Q: What is the target, and where does the binder sit?

A: It is a RelE/ParE family toxin from a type II toxin-antitoxin system, or possibly one domain of it. A 70-residue minibinder is modelled against several of its strands and adjoining loops. Every structure and effect here is predicted, not measured.

Q: The target sequence is: MSWAWEYAFGAEEAARTAPTAFLTEVERKAAELVRAAEAQYLQGRSHVGGDPKGGDITVPGGMFTYRIVVRAERVYVVQITHLGF

The starting binder is: SNADLSSKERQKIIEKGFKIFRKLLRENKDKPGKIDELASELRKELKKITDSEEIIEAFVKAFKKQMAAQ

Predicted structure:
Amino acid sequence: MSWAWEYAFGAEEAARTAPTAFLTEVERKAAELVRAAEAQYLQGRSHVGGDPKGGDITVPGGMFTYRIVVRAERVYVVQITHLGF
Amino acid sequence: SNADLSSKERQKIIEKGFKIFRKLLRENKDKPGKIDELASELRKELKKITDSEEIIEAFVKAFKKQMAAQ
């Protein structure tokens, strides 16, 4: 099983109507988060819970909120906010 | 070049704006009946960091949309 990212918790609907240029930046950054999580958690698979696993990231055009679920090997983009300018 | 300097200043304002935006969302995520009041508070705080009506209105519009969609 390999790490991946996906939209979740209603962010799929927001992504359907967001501008492509903004989505490109969100998806590029989500892929970077996947690679970082894979490097961090595959090397130390003894880590279970305790640490905060998520946050908010600003990208060109807006920001997104993500959560990392280690047991699922997933980064979920759970909210996107596009500023519209 | 010259556009980079202007873009850098604009990006700093946007990052500060998102800090305010995220704080208000987190502190009030269980208060859907307060959207207009909180949007007014967001506008007040953003005016402290920028005079750009374009930036302020973009944040306020996004905030109301995100609060309504919780």
């Amino acid at each position: 099983m390999s790490w991946a990212w996906e939209y979740a918790f209603g962010a799929e609907e927001a992504a359907r109507t967001a501008p492509t240029a903004f989505l490109t930046e969100v998806e590029r950054k989500a892929a970077e988060l996947v690679r970082a999580a894979e490097a961090q958690y595959l090397q130390g698979r003894s880590h279970v819970g305790g640490d905060p696993k998520g946050g908010d990231i600003t990208v060109p055009g807006g920001m997104f909120t993500y959560r990392i679920v280690v047991r699922a090997e997933r980064v979920y983009v759970v909210q996107i906010t596009h500023l519209g300018f | 070049s010259n556009a980079d300097l202007s873009s850098k200043e604009r990006q700093k304002i946007i990052e500060k704006g998102f800090k305010i935006f995220r704080k208000l969302l987190r502190e009030n995520k269980d208060k859907p009946g307060k959207i207009d009041e909180l949007a007014s508070e967001l506008r007040k705080e953003l005016k402290k960091i920028t005079d750009s009506e374009e930036i302020i209105e973009a944040f306020v519009k996004a905030f109301k949309k995100q609060m309504a969609a919780q």

How do they meet?

A: On binder helix 1, Phe18 rests against target Thr58, Gly62, Met63, Thr81 and Leu83. Binder Phe21 touches target Thr81, Arg22 pairs with target Asp56, and Arg10 and Ile14 meet target Phe85. On helix 3, Ala58 and Phe59 lie against target Leu83, and Gln66 hydrogen-bonds to target Thr81.

Q: What does R22K+F59M do in the binder?

A: It is predicted to improve binding and becomes the best design so far. Lys22 keeps arginine's salt bridge to target Asp56 and contact with Met63, adding a hydrogen bond to target Thr65. Met59 touches target Leu83 as phenylalanine does. The added bond may explain the gain, though the edits come together.

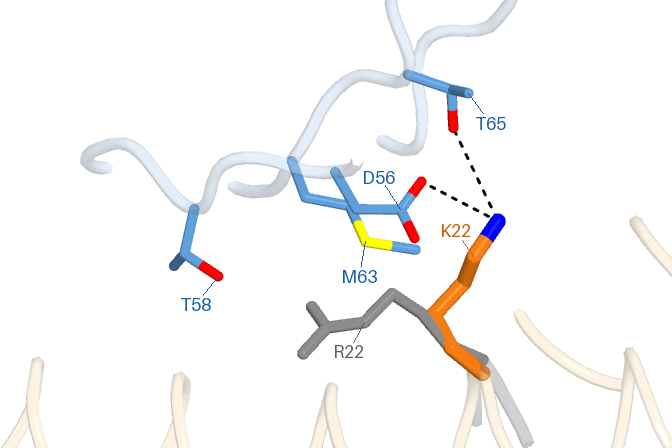
R22K beside target Asp56, Met63 and Thr65, with the old side chain gray, the new one orange and target residues blue. Throughout, dashed lines are the polar contacts of just the one model drawn; the discussion ignores those that don't recur across predictions.

Q: And F18Y+A58E?

A: By the model, this variant is far less likely to bind. It has no reliable placement and is dropped. Tyrosine adds a hydroxyl to a largely nonpolar patch, while glutamate puts a charge where Ala58 meets target Leu83 and Phe85. Either could be costly to bury.

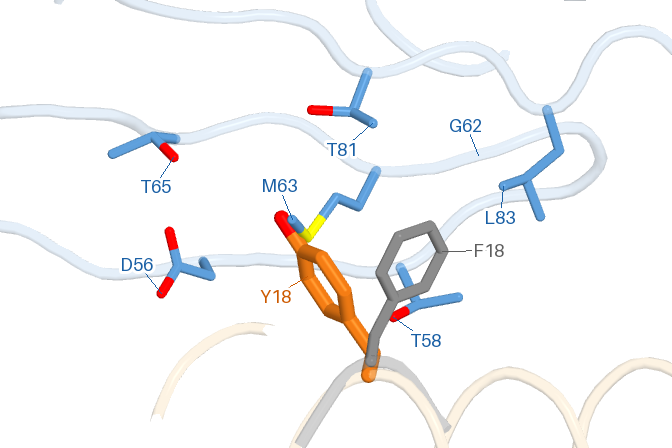
F18Y overlaid on the earlier pose, near target Met63, Thr81 and Leu83.

Q: What about Q11W+F18V?

A: The pair is predicted to impair binding severely, leaving no trustworthy pose. On helix 1, Gln11 only grazes target Thr58, Val59 and Pro60. Tryptophan might crowd that edge, or valine might be too short to replace the Phe18 ring.

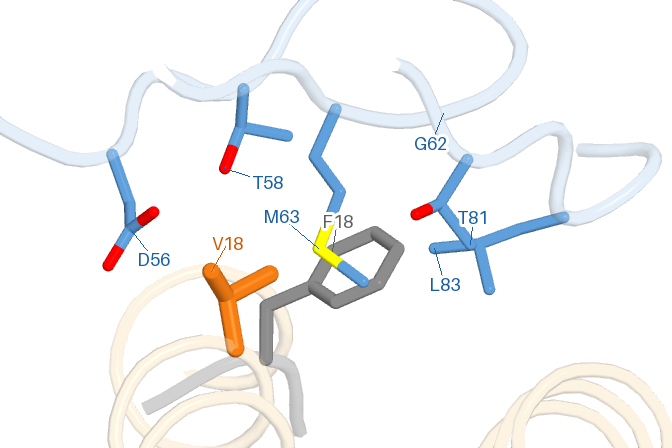
F18V with target Gly62, Met63 and Leu83.

Q: How does F18M+A58S fare?

A: Binding becomes much less likely, and the model cannot place the binder confidently. Methionine is nonpolar but lacks a flat, rigid ring, and serine brings polarity toward target Leu83 and Phe85. Both are plausible causes.

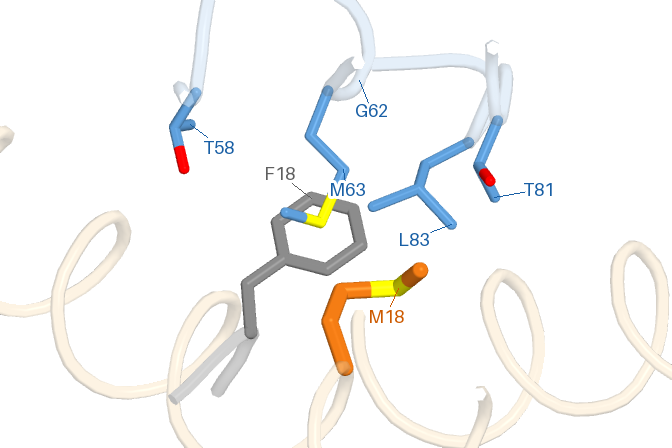
F18M among target Met63, Thr81 and Leu83.

Q: What happens with F18T+I55W?

A: These edits are expected to impair binding greatly, and no dependable complex emerges. Small, polar threonine probably covers less of the target than Phe18. Tryptophan also adds bulk on helix 3, where Ile55 just brushes target Phe85.

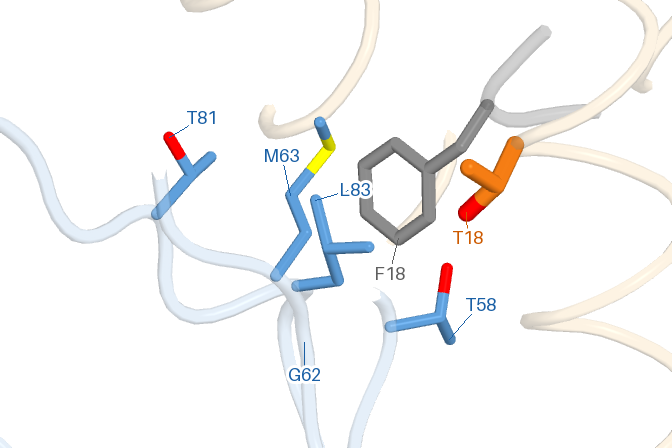
F18T near target Thr58, Met63 and Thr81.

Q: And F18A alone?

A: It is predicted to impair binding and is not kept. Of the ring's target partners, Ala18 retains only Met63. Binder Lys22 also loses its salt bridge to target Asp56. A new hydrogen bond from binder Gln66 to the backbone of target Ile80 apparently cannot compensate.

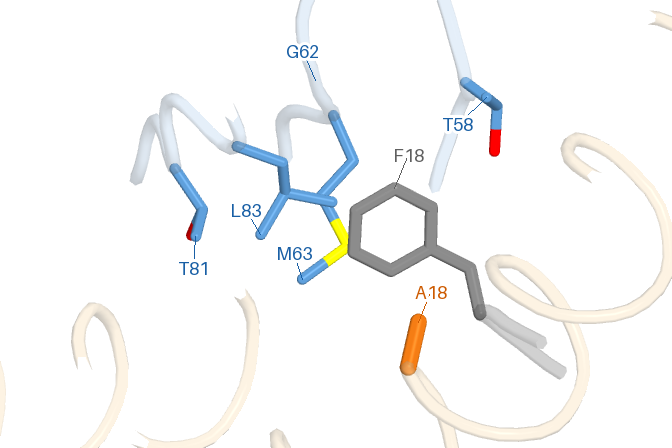
F18A with target Gly62, Met63 and Leu83.

Q: What does K22E do?

A: The model finds binding far less likely and settles on no clear pose. Lys22 pairs with target Asp56 and bonds to target Thr65. Glutamate would instead face the aspartate with another negative charge, so repulsion is the likely cause.

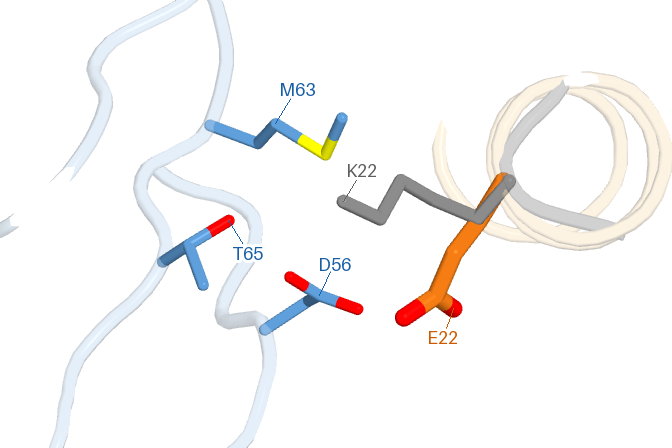
K22E overlaid on the earlier pose, beside target Asp56, Met63 and Thr65.

Q: How about F18I+E54V?

A: Predicted binding is badly impaired, with the placement uncertain. Branched isoleucine may fit poorly where the ring lies, and valine on helix 3 may lose Glu54's contact with target Phe85. The best design so far still carries only R22K+F59M.

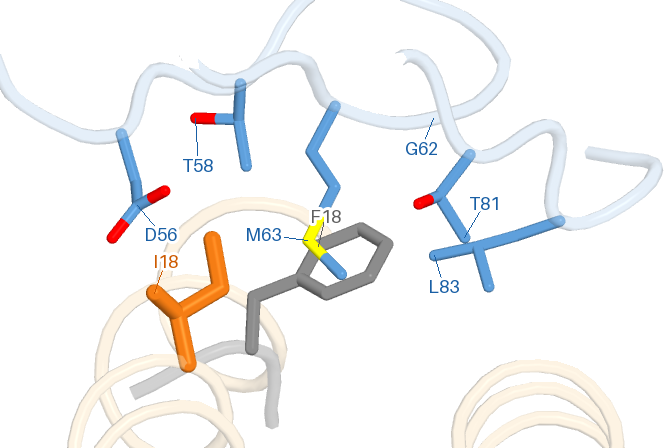
F18I among target Thr58, Met63 and Leu83.

Q: What comes of K22N+Q66A?

A: This variant is more likely to bind, by the model, and is carried forward. Asn22 hydrogen-bonds to target Asp56, giving up lysine's salt bridge and its contacts with target Met63 and Thr65. Binder Arg26, a helical turn away, takes over the salt bridge. Ala66 loses glutamine's bond to target Thr81, so the rearrangement around Asp56 seems the likelier source of the gain.

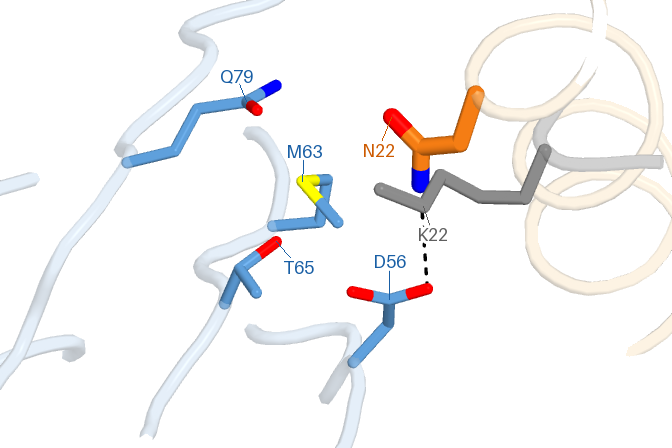
K22N with target Asp56, Thr65 and Gln79.

Q: And A66Q on that design?

A: Restoring glutamine is predicted to improve binding, giving a new best design so far. Alanine has no lasting target contact, whereas Gln66 reaches target Gln79 and hydrogen-bonds to Thr81, probably thanks to its length and amide group. Binder Asn22 also gains a bond to target Gln79. These gains seem to outweigh binder Ile14 leaving target Phe85 and binder Arg26 approaching the similarly charged target Arg67.

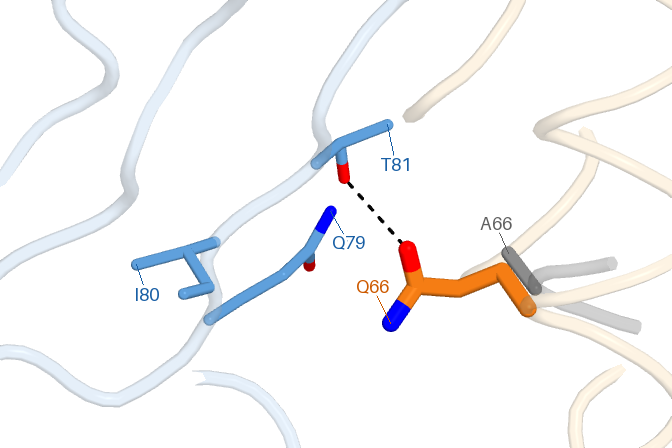
A66Q beside target Gln79, Ile80 and Thr81.

Q: What about A58G+M59F?

A: Predicted binding is about unchanged, so neither edit is kept. Without alanine's methyl group, Gly58 hardly reaches target Leu83 and Phe85, while Phe59 maintains methionine's contact with Leu83. Binder Arg10 and Ile14 return to target Phe85, perhaps offsetting the loss.

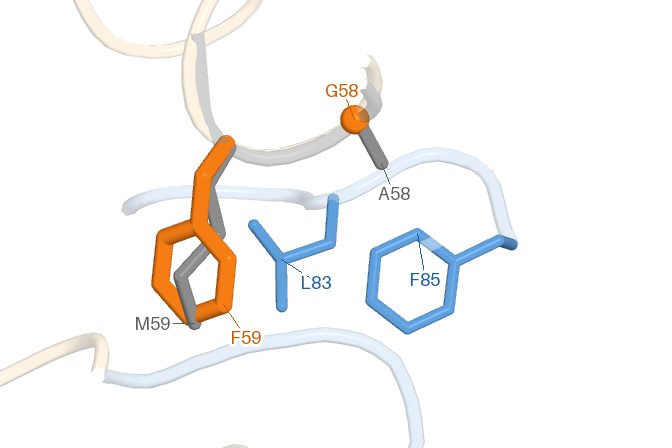
A58G+M59F with target Leu83 and Phe85.

Q: How does F18A fare in this newer design?

A: Again the model makes binding less likely. Ala18 keeps target Met63 but loses Gly62, Thr81 and Leu83, and binder Ala58 also parts from Leu83. Binder Gln11 gains a bond to target Thr58, and Arg10 and Ile14 meet target Phe85, but these peripheral contacts appear no substitute for the ring.

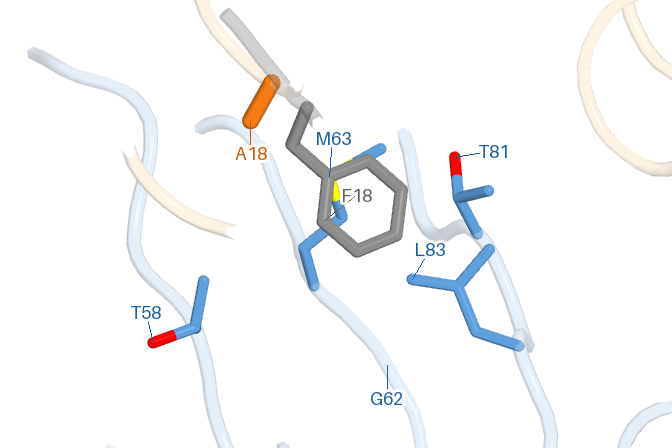
F18A near target Met63, Thr81 and Leu83.

Q: And E9Q+M59F?

A: It is about as likely to bind, by the model, and the best design so far stands. Position 9 on helix 1 makes no persistent target contact as either residue, and both side chains at 59 touch target Leu83.

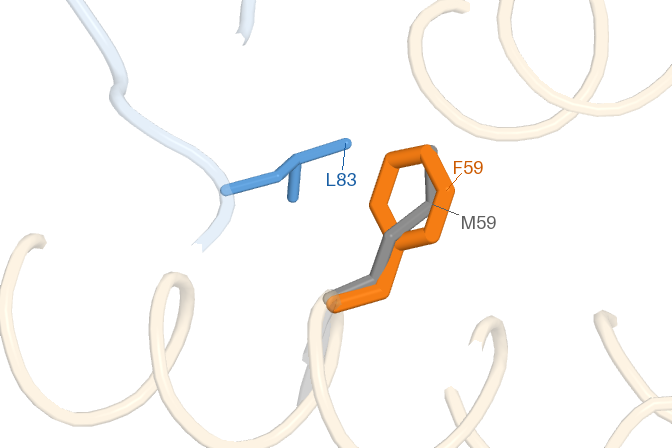
M59F beside target Leu83.

Q: What does A62H+Q66N do?

A: These helix 3 edits are predicted to impair binding sharply. Where alanine only skims the surface, His62 presses on target Thr81 and Leu83 and bonds to the backbone of target His82. The shorter Asn66, however, loses the Thr81 hydrogen bond. Binder Phe21 also leaves Thr81, and binder Asn22 and Arg26 lose their bonds to target Gln79 and Thr65, respectively. Histidine may wedge the surfaces apart, but its effect cannot be separated from asparagine's.

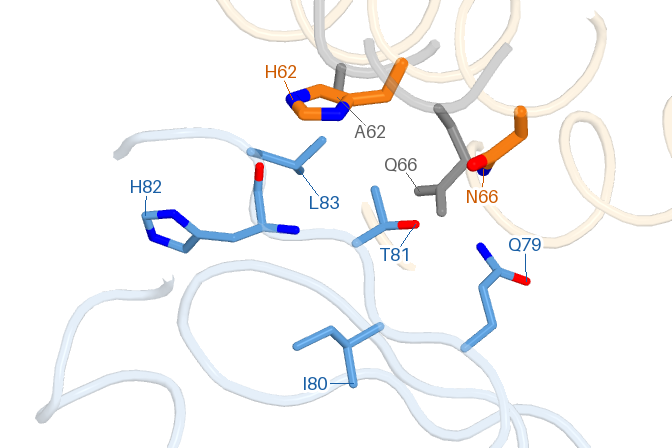
A62H+Q66N with target Gln79, Thr81, His82 and Leu83.

Q: How about L25F+E54D?

A: The pair makes little difference to predicted binding and is set aside. On helix 1, Phe25 only grazes target Gln79, as leucine does. Asp54 preserves glutamate's charge and its contact with target Phe85.

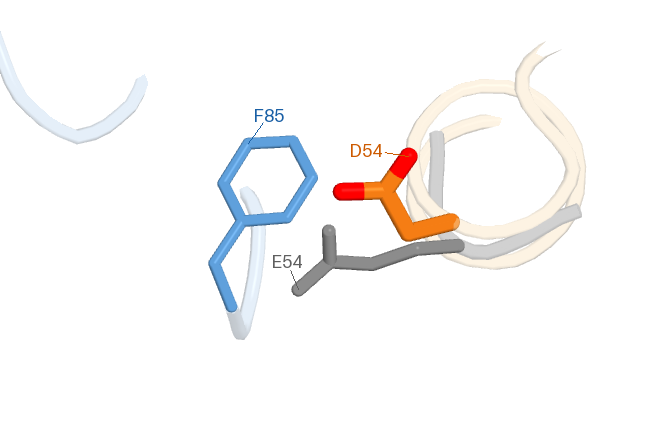
E54D beside target Phe85.

Q: What happens with F18W+N22E?

A: Binding is far less likely in the model, which finds no convincing arrangement. Tryptophan may be too large for Phe18's place. Glutamate replaces an amide bonded to target Asp56 and Gln79 with a charge that probably repels Asp56, as suspected for K22E.

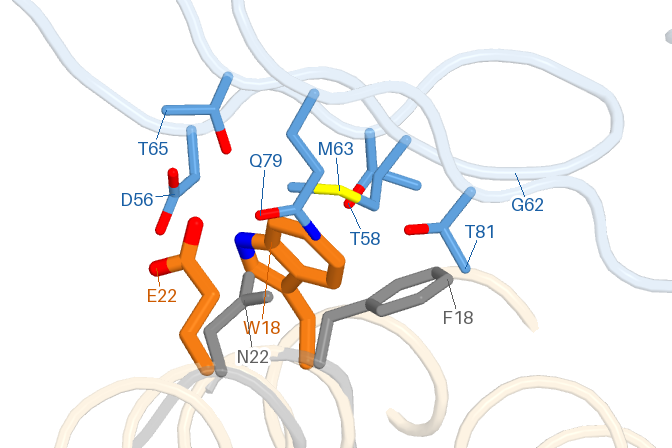
F18W+N22E overlaid on the earlier pose, near target Asp56, Met63 and Gln79.

Q: And M59F alone?

A: Predicted binding holds roughly steady, so methionine stays. Either side chain lies against target Leu83, and binder Ile14 regains contact with target Phe85 without evident benefit. This hints that the earlier gain from R22K+F59M owes more to position 22.

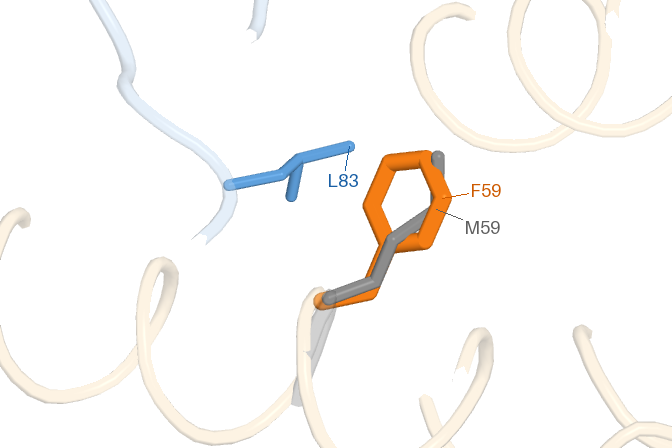
M59F with target Leu83.

Q: Which design is best overall?

A: The one carrying R22N+F59M relative to the start. By the model, it is far more likely to bind than the starting design, and its interface is confidently predicted.

Its sequence is: SNADLSSKERQKIIEKGFKIFNKLLRENKDKPGKIDELASELRKELKKITDSEEIIEAMVKAFKKQMAAQ

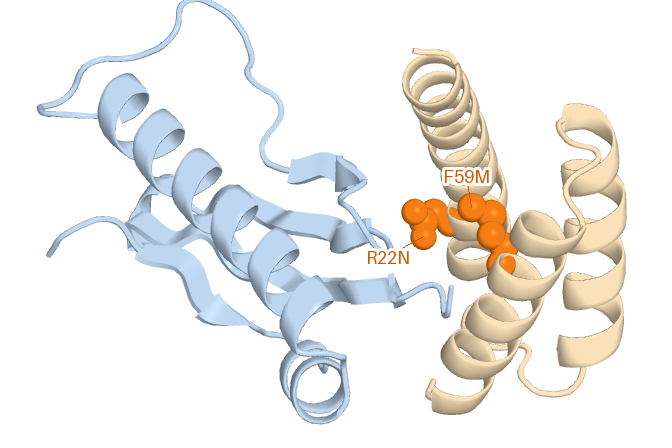
The final complex, with the target pale blue, the binder pale orange and the side chains changed by R22N+F59M as orange spheres.

Q: What does this target want from a binder?

A: The predictions favor phenylalanine at binder position 18, covering target Gly62, Met63, Thr81 and Leu83. Every variant replacing it fares worse, though only alanine is tested alone.

Near target Asp56, they favor a hydrogen-bond donor at binder position 22, with asparagine ahead of lysine and binder Arg26 supplying the salt bridge. At position 66, glutamine is preferred to alanine and bonds to target Thr81, which binder Phe21 also touches.

Along target Leu83 and Phe85, helix 3 appears more tolerant: methionine or phenylalanine serves at 59, and variants with Gly58 or Asp54 hold level. The predictions argue against losing Phe18, placing a negative charge at 22, or combining a bulky residue at 62 with a shorter one at 66.